# Tuning an antibody Fv against Asl8081

The target is the Asl8081 protein from Nostocales, or possibly one domain of it. Its modelled binding site spans helices and loops, mixing acidic side chains and lysines with hydrophobic ones.

Target sequence: MTYITSIERIGIAKATQKNISQILTIRFKDVPTELVEKLNKLYDIELLNQLLEKAVTIGSISEFGQQLSQEDKKIDNETSK

Starting binder, VH and VL: VH: EVQLVESGGGLVQPGGSLRLSCAASGFTFSDHSMNWVRQAPGKGLEWVGEIEAKFFGGTTHYAESVKGRFTISRDDSKNSLYLQMNSLKTEDTAVYYCARLGYGPVPGPPESENQAPWGQGTTVTVSS VL: DIVMTQTPLSLSVTPGQPASISCKSSQSLVTKRRPNELNWVLQKPGQSPQRLIYEISNRASGVPDRFSGSGSGTDFTLKISRVEAEDVGVYYCMQDLQNPTFGQGTKLEIK

Modelled complex:
Amino acid sequence: MTYITSIERIGIAKATQKNISQILTIRFKDVPTELVEKLNKLYDIELLNQLLEKAVTIGSISEFGQQLSQEDKKIDNETSK
Amino acid sequence: EVQLVESGGGLVQPGGSLRLSCAASGFTFSDHSMNWVRQAPGKGLEWVGEIEAKFFGGTTHYAESVKGRFTISRDDSKNSLYLQMNSLKTEDTAVYYCARLGYGPVPGPPESENQAPWGQGTTVTVSS
Amino acid sequence: DIVMTQTPLSLSVTPGQPASISCKSSQSLVTKRRPNELNWVLQKPGQSPQRLIYEISNRASGVPDRFSGSGSGTDFTLKISRVEAEDVGVYYCMQDLQNPTFGQGTKLEIK
């Protein structure tokens, strides 16, 4: 099992955030600023990869925004004790 | 220039109601979630609530201290944010700010300055 | 709700000297998804609040480099390397991991 450093993880997260934004821009043209801002705060690589798939398949920017808002709300359940 | 201007404050008796407005300009209002924050005289800042941008679902969230009494709404066609305050208590006395509790800079095309703008506030006094 | 506790609540500093403000959260602000949800806000006398630091350590536009933020987990610090007269005001930490909450504020005054 390959161990990913903290610096590598941040780089992967940043690159994936950028790729998602590029896909949304290509597909929908106008991407709301706060959507990108919220996306750029996510560093969970597994979630970012799921969002990347959704960026390709989702039907509207609003639908993507709602998916992102739902994932943001799940943070309460992941806050450690 | 990004601006938020609150209005509608005043003196009201306990149990009364008041509706605050916030007029936004200089940015795409519909792209942003909006917040109300208050400050009691001589006290610190207290978050009151949020309404999400429509594309996030437009959901409202409230501080426990105001839940059930306050309602946040928005009208994107008028670039306006509202706070309906019912069943007011003396402890609701404060300056009320509307604010973008903003996020960091984003990659991509330049945007308006990514400050988290706050309005200048409107004063609500709840007193007999 | 996440409780934010600031120390000290009041600070009197000679111009040119450093200042340090501590902010502690009642639970970790570091999660797998969003590890950077700590901000600092300054309210100068007679003014509305303004953003000072976002995501722990990033200075907002126009904020001098004498301001720096650091920390992780539950412990965060705002430092001013050389206090100037224009730095007077009340400094608040704020978390936005959940519904936002603010610390009590730290009033900075010049001796």

Every structure and binding outcome here is computed, and none is measured in a laboratory. Binder residues are marked VH or VL and numbered sequentially along each chain. Each trial makes one substitution in the parent sequence, meaning the best design so far.

## Arginine in place of VH His32

Would you expect arginine in place of VH His32 to destabilise the complex? No, the complex is predicted to be greatly stabilised, and the substitution is carried forward.

The starting binder cannot be placed reliably on the target. The new arginine, in CDR-H1, rests against target Glu34 and forms a salt bridge with target Glu37. Either contact may help seat the binder, so this alone does not establish a need for charge.

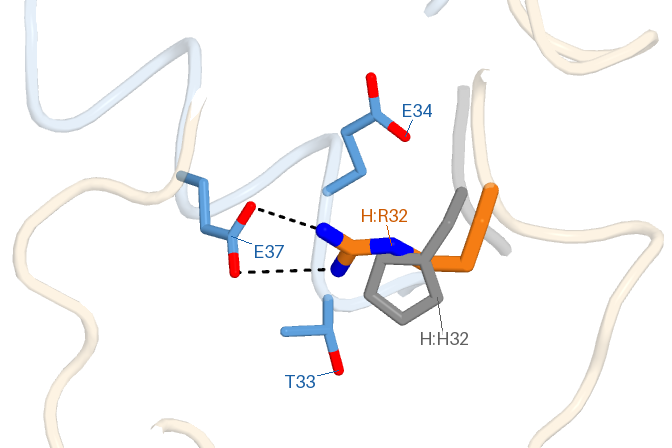
Arginine (orange) in place of VH His32 (gray), with target Thr33, Glu34 and Glu37 (blue). Here and below, any dashes link polar atoms that lie close in one sampled model; the discussion ignores those that don't recur across predictions.

## Phenylalanine in place of VL Lys32

Would phenylalanine in place of VL Lys32 be preferred for engaging the target? No, the parent sequence is predicted to bind better and stays.

Both side chains in this CDR-L1 position lie against target Asp44, but only lysine pairs with its charge. That loss probably outweighs new contacts elsewhere, including a salt bridge from VL Arg34 to target Asp76.

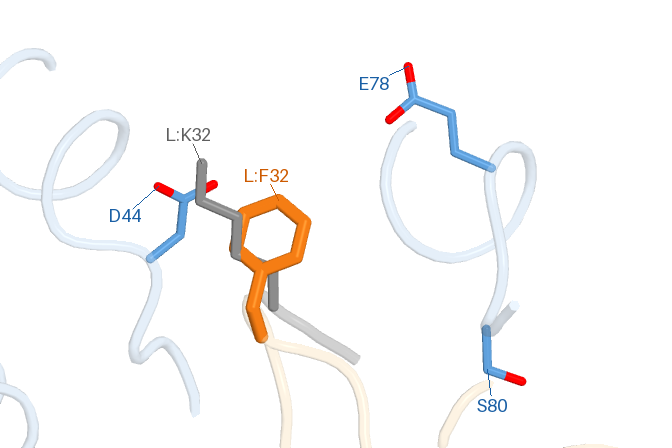
Phenylalanine in place of VL Lys32, with target Asp44, Glu78 and Ser80.

## Lysine in place of VH Glu52

How does binding shift, if at all, with lysine in place of VH Glu52? Predicted binding shifts sharply downward, so glutamate stays.

This CDR-H2 glutamate hydrogen-bonds to target Ser69, whereas the variant has no dependable bound arrangement. Target Lys38 and Lys73 lie nearby and may repel the added positive charge.

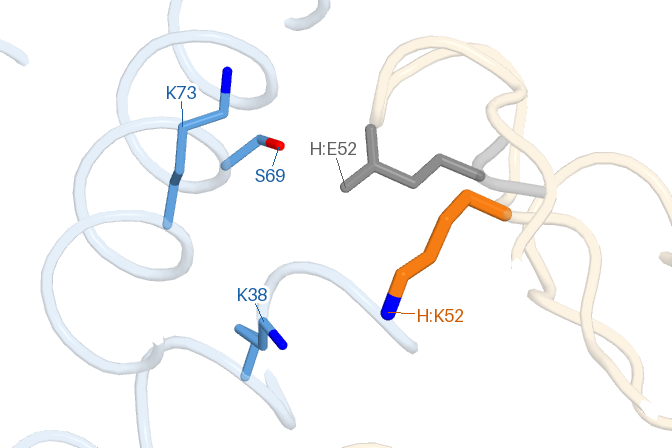
Lysine in place of VH Glu52, with target Lys38, Ser69 and Lys73.

## Isoleucine in place of VH Phe56

Is isoleucine in place of VH Phe56 an improvement over the parent sequence? No, it is a predicted step backward and is dropped.

The CDR-H2 ring nestles among target Glu34, Leu35, Lys38, Gly65 and Ser69. With isoleucine, the binder's placement becomes uncertain, suggesting that a smaller, branched hydrophobic group cannot cover the same surface.

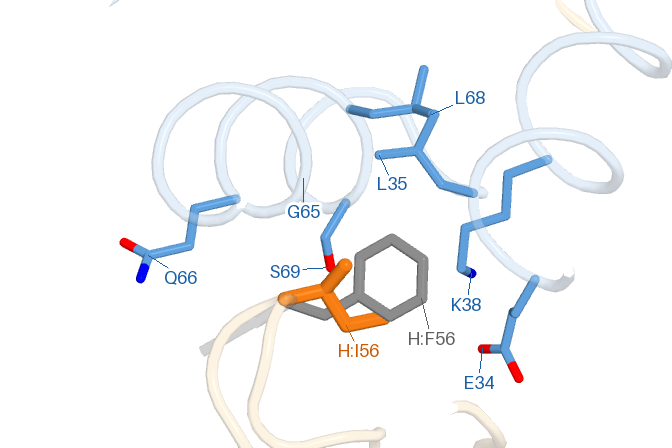
Isoleucine in place of VH Phe56, with target Glu34, Leu35, Lys38, Gly65 and Ser69.

## Tryptophan in place of VL Arg33

Tryptophan in place of VL Arg33: good idea or bad idea? A bad idea by the prediction, since binding drops. Arginine stays.

In CDR-L1, arginine forms salt bridges with target Glu71 and Asp76. Tryptophan keeps the backbone hydrogen bond to target Tyr43, adds a hydrogen bond to target Asp44 and touches target Ile75. These gains apparently cannot replace the charge pairing.

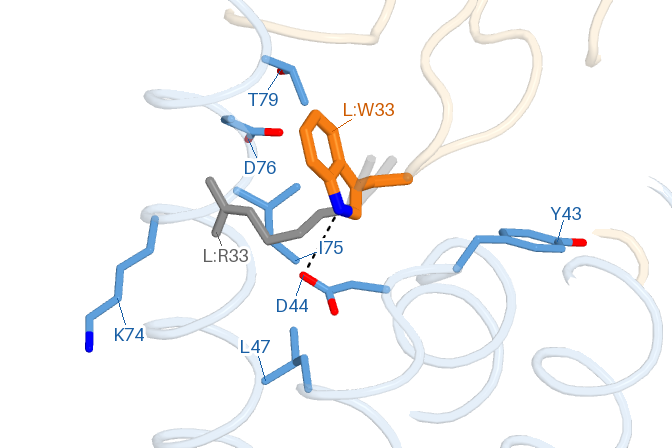
Tryptophan in place of VL Arg33, with target Tyr43, Asp44, Ile75 and Asp76.

## Proline in place of VH Phe56

With proline in place of VH Phe56, does the binder become less sticky toward the target? Yes, it is predicted to be far less sticky, and proline is discarded.

The aromatic contacts go, and no convincing docking remains. Proline offers little reach and restricts the backbone, so it may also distort the loop.

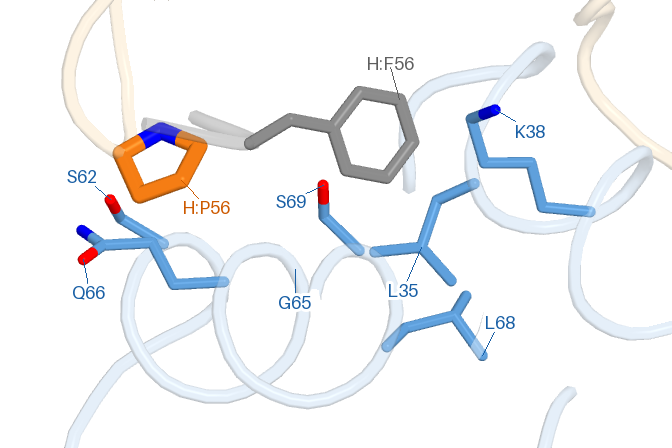
Proline in place of VH Phe56, overlaid on the parent sequence's pose, with target Leu35, Lys38, Gly65 and Ser69.

## Lysine in place of VH Phe56

Would you expect lysine in place of VH Phe56 to destabilise the complex? Yes, the modelled complex is strongly destabilised, so phenylalanine remains.

Again the binder finds no reliable position. Lysine lacks the flat face that covers target Leu35 and Gly65, and its charge probably sits poorly beside target Lys38.

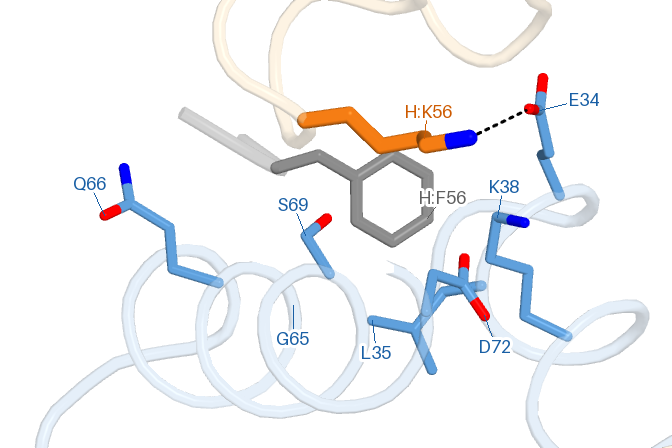
Lysine in place of VH Phe56, with target Glu34, Leu35, Lys38, Gly65 and Ser69.

## Aspartate in place of VL Glu55

Would aspartate in place of VL Glu55 be preferred over the parent sequence? No, neither is predicted to bind better, and glutamate is retained.

The CDR-L2 glutamate only grazes target Lys41. Aspartate makes a salt bridge with that lysine, but VL Asp96 loses its own, so the two changes plausibly cancel.

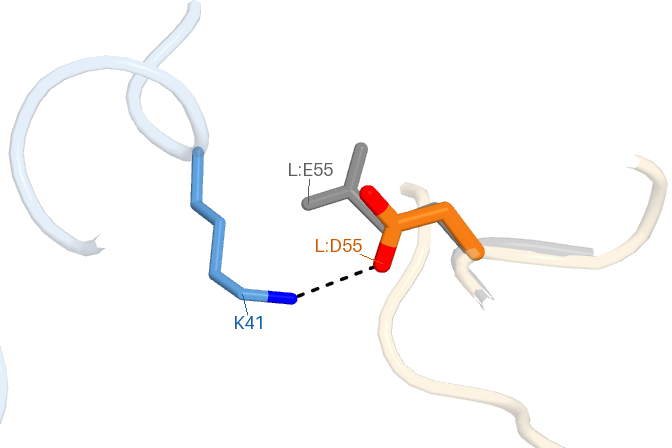
Aspartate in place of VL Glu55, with target Lys41.

## Histidine in place of VH Glu52

Can you tell how binding shifts with histidine in place of VH Glu52? Computed binding shifts downward, leaving the parent sequence unchanged.

The hydrogen bond to target Ser69 fades to a faint contact, and the salt bridge from VL Asp96 to target Lys41 disappears. Together with the lysine trial, this suggests that an acidic hydrogen-bond acceptor suits the position.

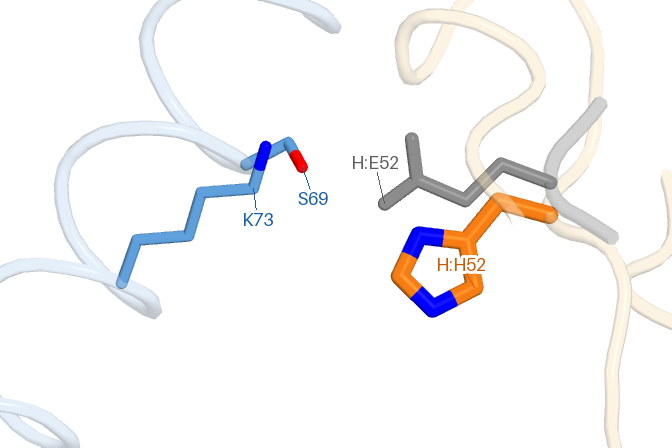
Histidine in place of VH Glu52, with target Ser69 and Lys73.

## Valine in place of VH Phe55

Is valine in place of VH Phe55 an improvement for binding? Yes, it is a predicted improvement and joins the parent sequence.

This CDR-H2 phenylalanine touches target Pro32, Leu35 and Ser62, with a backbone hydrogen bond to target Gln66. Valine meets only target Pro32 and Ile61. A compact side chain may simply fit better, even with fewer contacts.

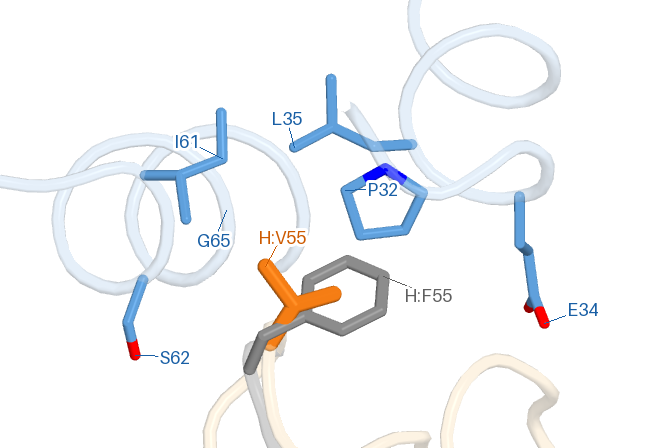
Valine in place of VH Phe55, with target Pro32, Leu35, Ile61 and Ser62.

## Threonine in place of VH Ser33

Is threonine in place of VH Ser33 a good or bad idea? Bad, as predicted binding falls, so serine stays.

Both residues hydrogen-bond to target Glu34 from CDR-H1, and VL even gains contacts. The extra methyl group might crowd the site, but the contacts do not explain the decline.

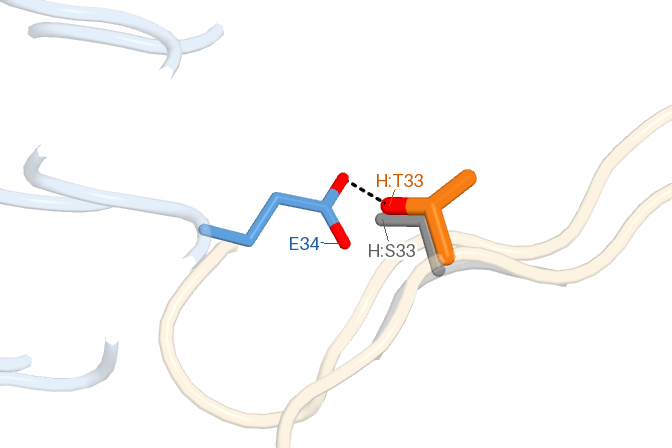
Threonine in place of VH Ser33, with target Glu34.

## Alanine in place of VH Pro109

Does alanine in place of VH Pro109 make the binder less sticky? No, it is predicted to become far stickier, and alanine is carried forward.

The CDR-H3 proline has no lasting target contact, and alanine merely brushes target Thr33. Elsewhere, VH Tyr103 gains a backbone hydrogen bond to target Lys41, VH Glu113 meets target Thr33, and VL Arg34 meets target Asp72, although VL Asp96 loses its bridge to target Lys41. Removing proline's constraint may let the loop settle more favourably.

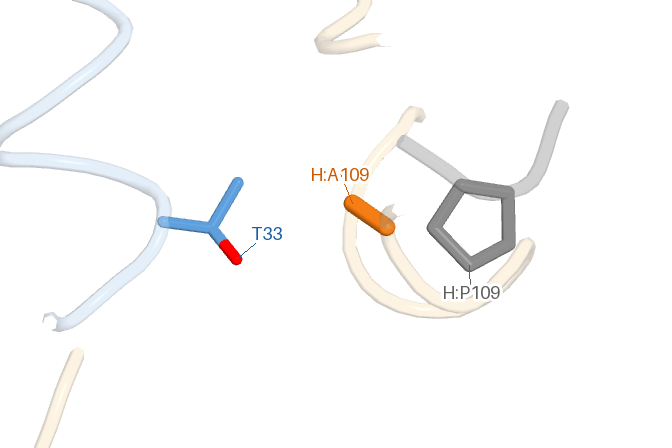
Alanine in place of VH Pro109, with the earlier binder overlaid on the new pose beside target Thr33.

## Glutamine in place of VL Thr31

Would you expect glutamine in place of VL Thr31 to destabilise the complex? Yes, the complex is predicted to be less stable, and threonine remains.

In CDR-L1, threonine sits against target Asp76 and hydrogen-bonds to it. Glutamine only skims target Thr79, and neighbouring contacts rearrange. Its polar group probably extends too far to preserve that bond.

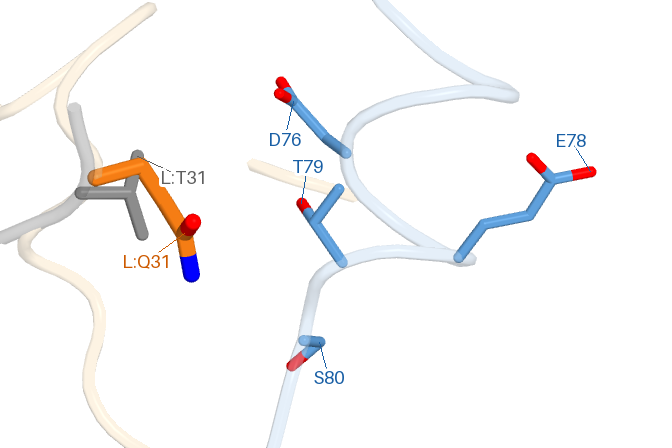
Glutamine in place of VL Thr31, with target Asp76, Glu78, Thr79 and Ser80.

## Tyrosine in place of VH Val55

Would tyrosine in place of VH Val55 be preferred for engaging the target? No, the parent sequence is expected to bind better and keeps its valine.

Tyrosine still touches target Pro32 and Ile61, and restores the contact with target Ser62 and the backbone bond to target Gln66. Both aromatic residues nonetheless trail valine, which suggests that bulk carries a cost here.

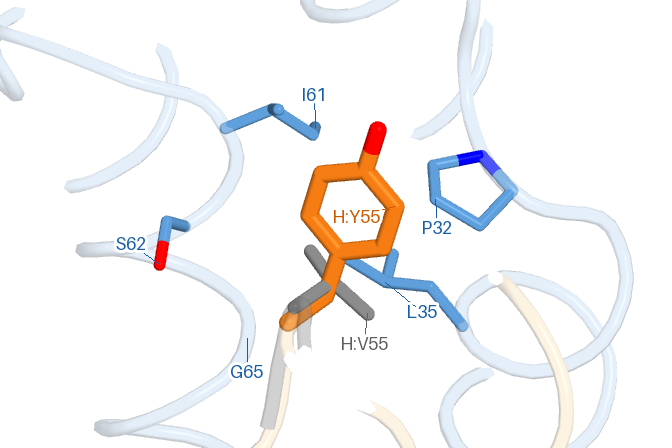
Tyrosine in place of VH Val55, with target Pro32, Leu35, Ile61 and Ser62.

## Tyrosine in place of VH Arg32

Which way does binding shift, if at all, with tyrosine in place of VH Arg32? Modelled binding shifts downward, so arginine stays.

In the parent sequence, arginine now forms salt bridges with both target Glu34 and Glu37. Tyrosine keeps only the packing against target Glu34, and VL Glu55 loses a bridge to target Lys41. These losses may contribute without being the whole explanation.

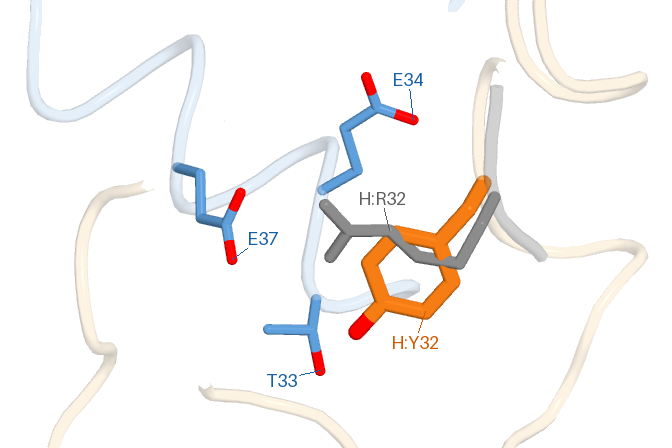
Tyrosine in place of VH Arg32, with target Thr33, Glu34 and Glu37.

## Phenylalanine in place of VH Arg32

Is phenylalanine in place of VH Arg32 an improvement over the parent sequence? No, its predicted binding is on par, and arginine is kept.

Phenylalanine also lies against target Glu34 and gives up the same salt bridges, so charge appears dispensable here. A new hydrogen bond from VH Glu113 to target Thr33 may compensate, though VL Thr31 loses one to target Asp76. The contacts leave the difference from tyrosine unresolved.

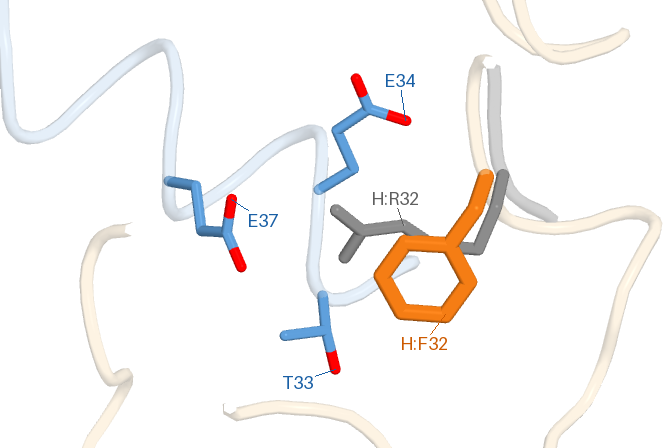
Phenylalanine in place of VH Arg32, with target Thr33, Glu34 and Glu37.

## What Asl8081 wants from a binder

The best design has arginine in place of VH His32, valine in place of VH Phe55 and alanine in place of VH Pro109. It is predicted to bind far better than the start, with a confidently modelled interface.

Final binder: VH: EVQLVESGGGLVQPGGSLRLSCAASGFTFSDRSMNWVRQAPGKGLEWVGEIEAKVFGGTTHYAESVKGRFTISRDDSKNSLYLQMNSLKTEDTAVYYCARLGYGPVPGAPESENQAPWGQGTTVTVSS VL: DIVMTQTPLSLSVTPGQPASISCKSSQSLVTKRRPNELNWVLQKPGQSPQRLIYEISNRASGVPDRFSGSGSGTDFTLKISRVEAEDVGVYYCMQDLQNPTFGQGTKLEIK

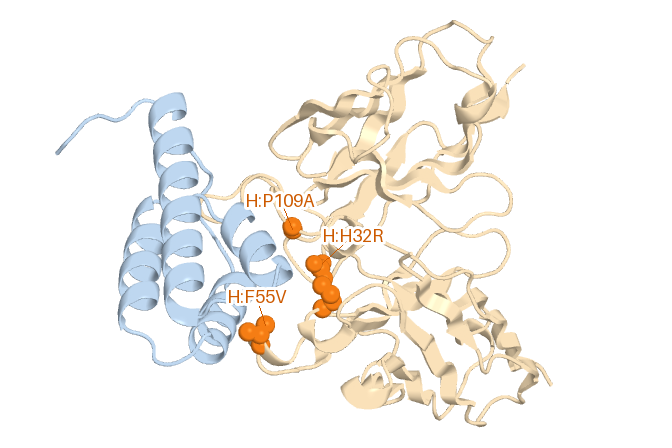
The final complex, with the target pale blue, the binder pale orange and the side chains that differ from the start as orange spheres.

Against the target's helices, the predictions favour phenylalanine at VH 56, compact valine at VH 55, and glutamate at VH 52 facing target Ser69 and Lys73. Target Glu34 is best met by arginine or phenylalanine at VH 32 and serine at VH 33. Alanine at VH 109 seems to help indirectly, through other residues' contacts.

Along the target's acidic loops, the predictions favour short, polar VL Thr31 and positively charged VL Lys32 and Arg33. Either acidic residue serves at VL 55, opposite target Lys41.

They disfavour isoleucine, proline or lysine at VH 56, lysine or histidine at VH 52, aromatics at VH 55, histidine or tyrosine at VH 32, threonine at VH 33 and proline at VH 109. In VL, they argue against glutamine at 31 and against trading the charges at 32 and 33 for aromatic rings.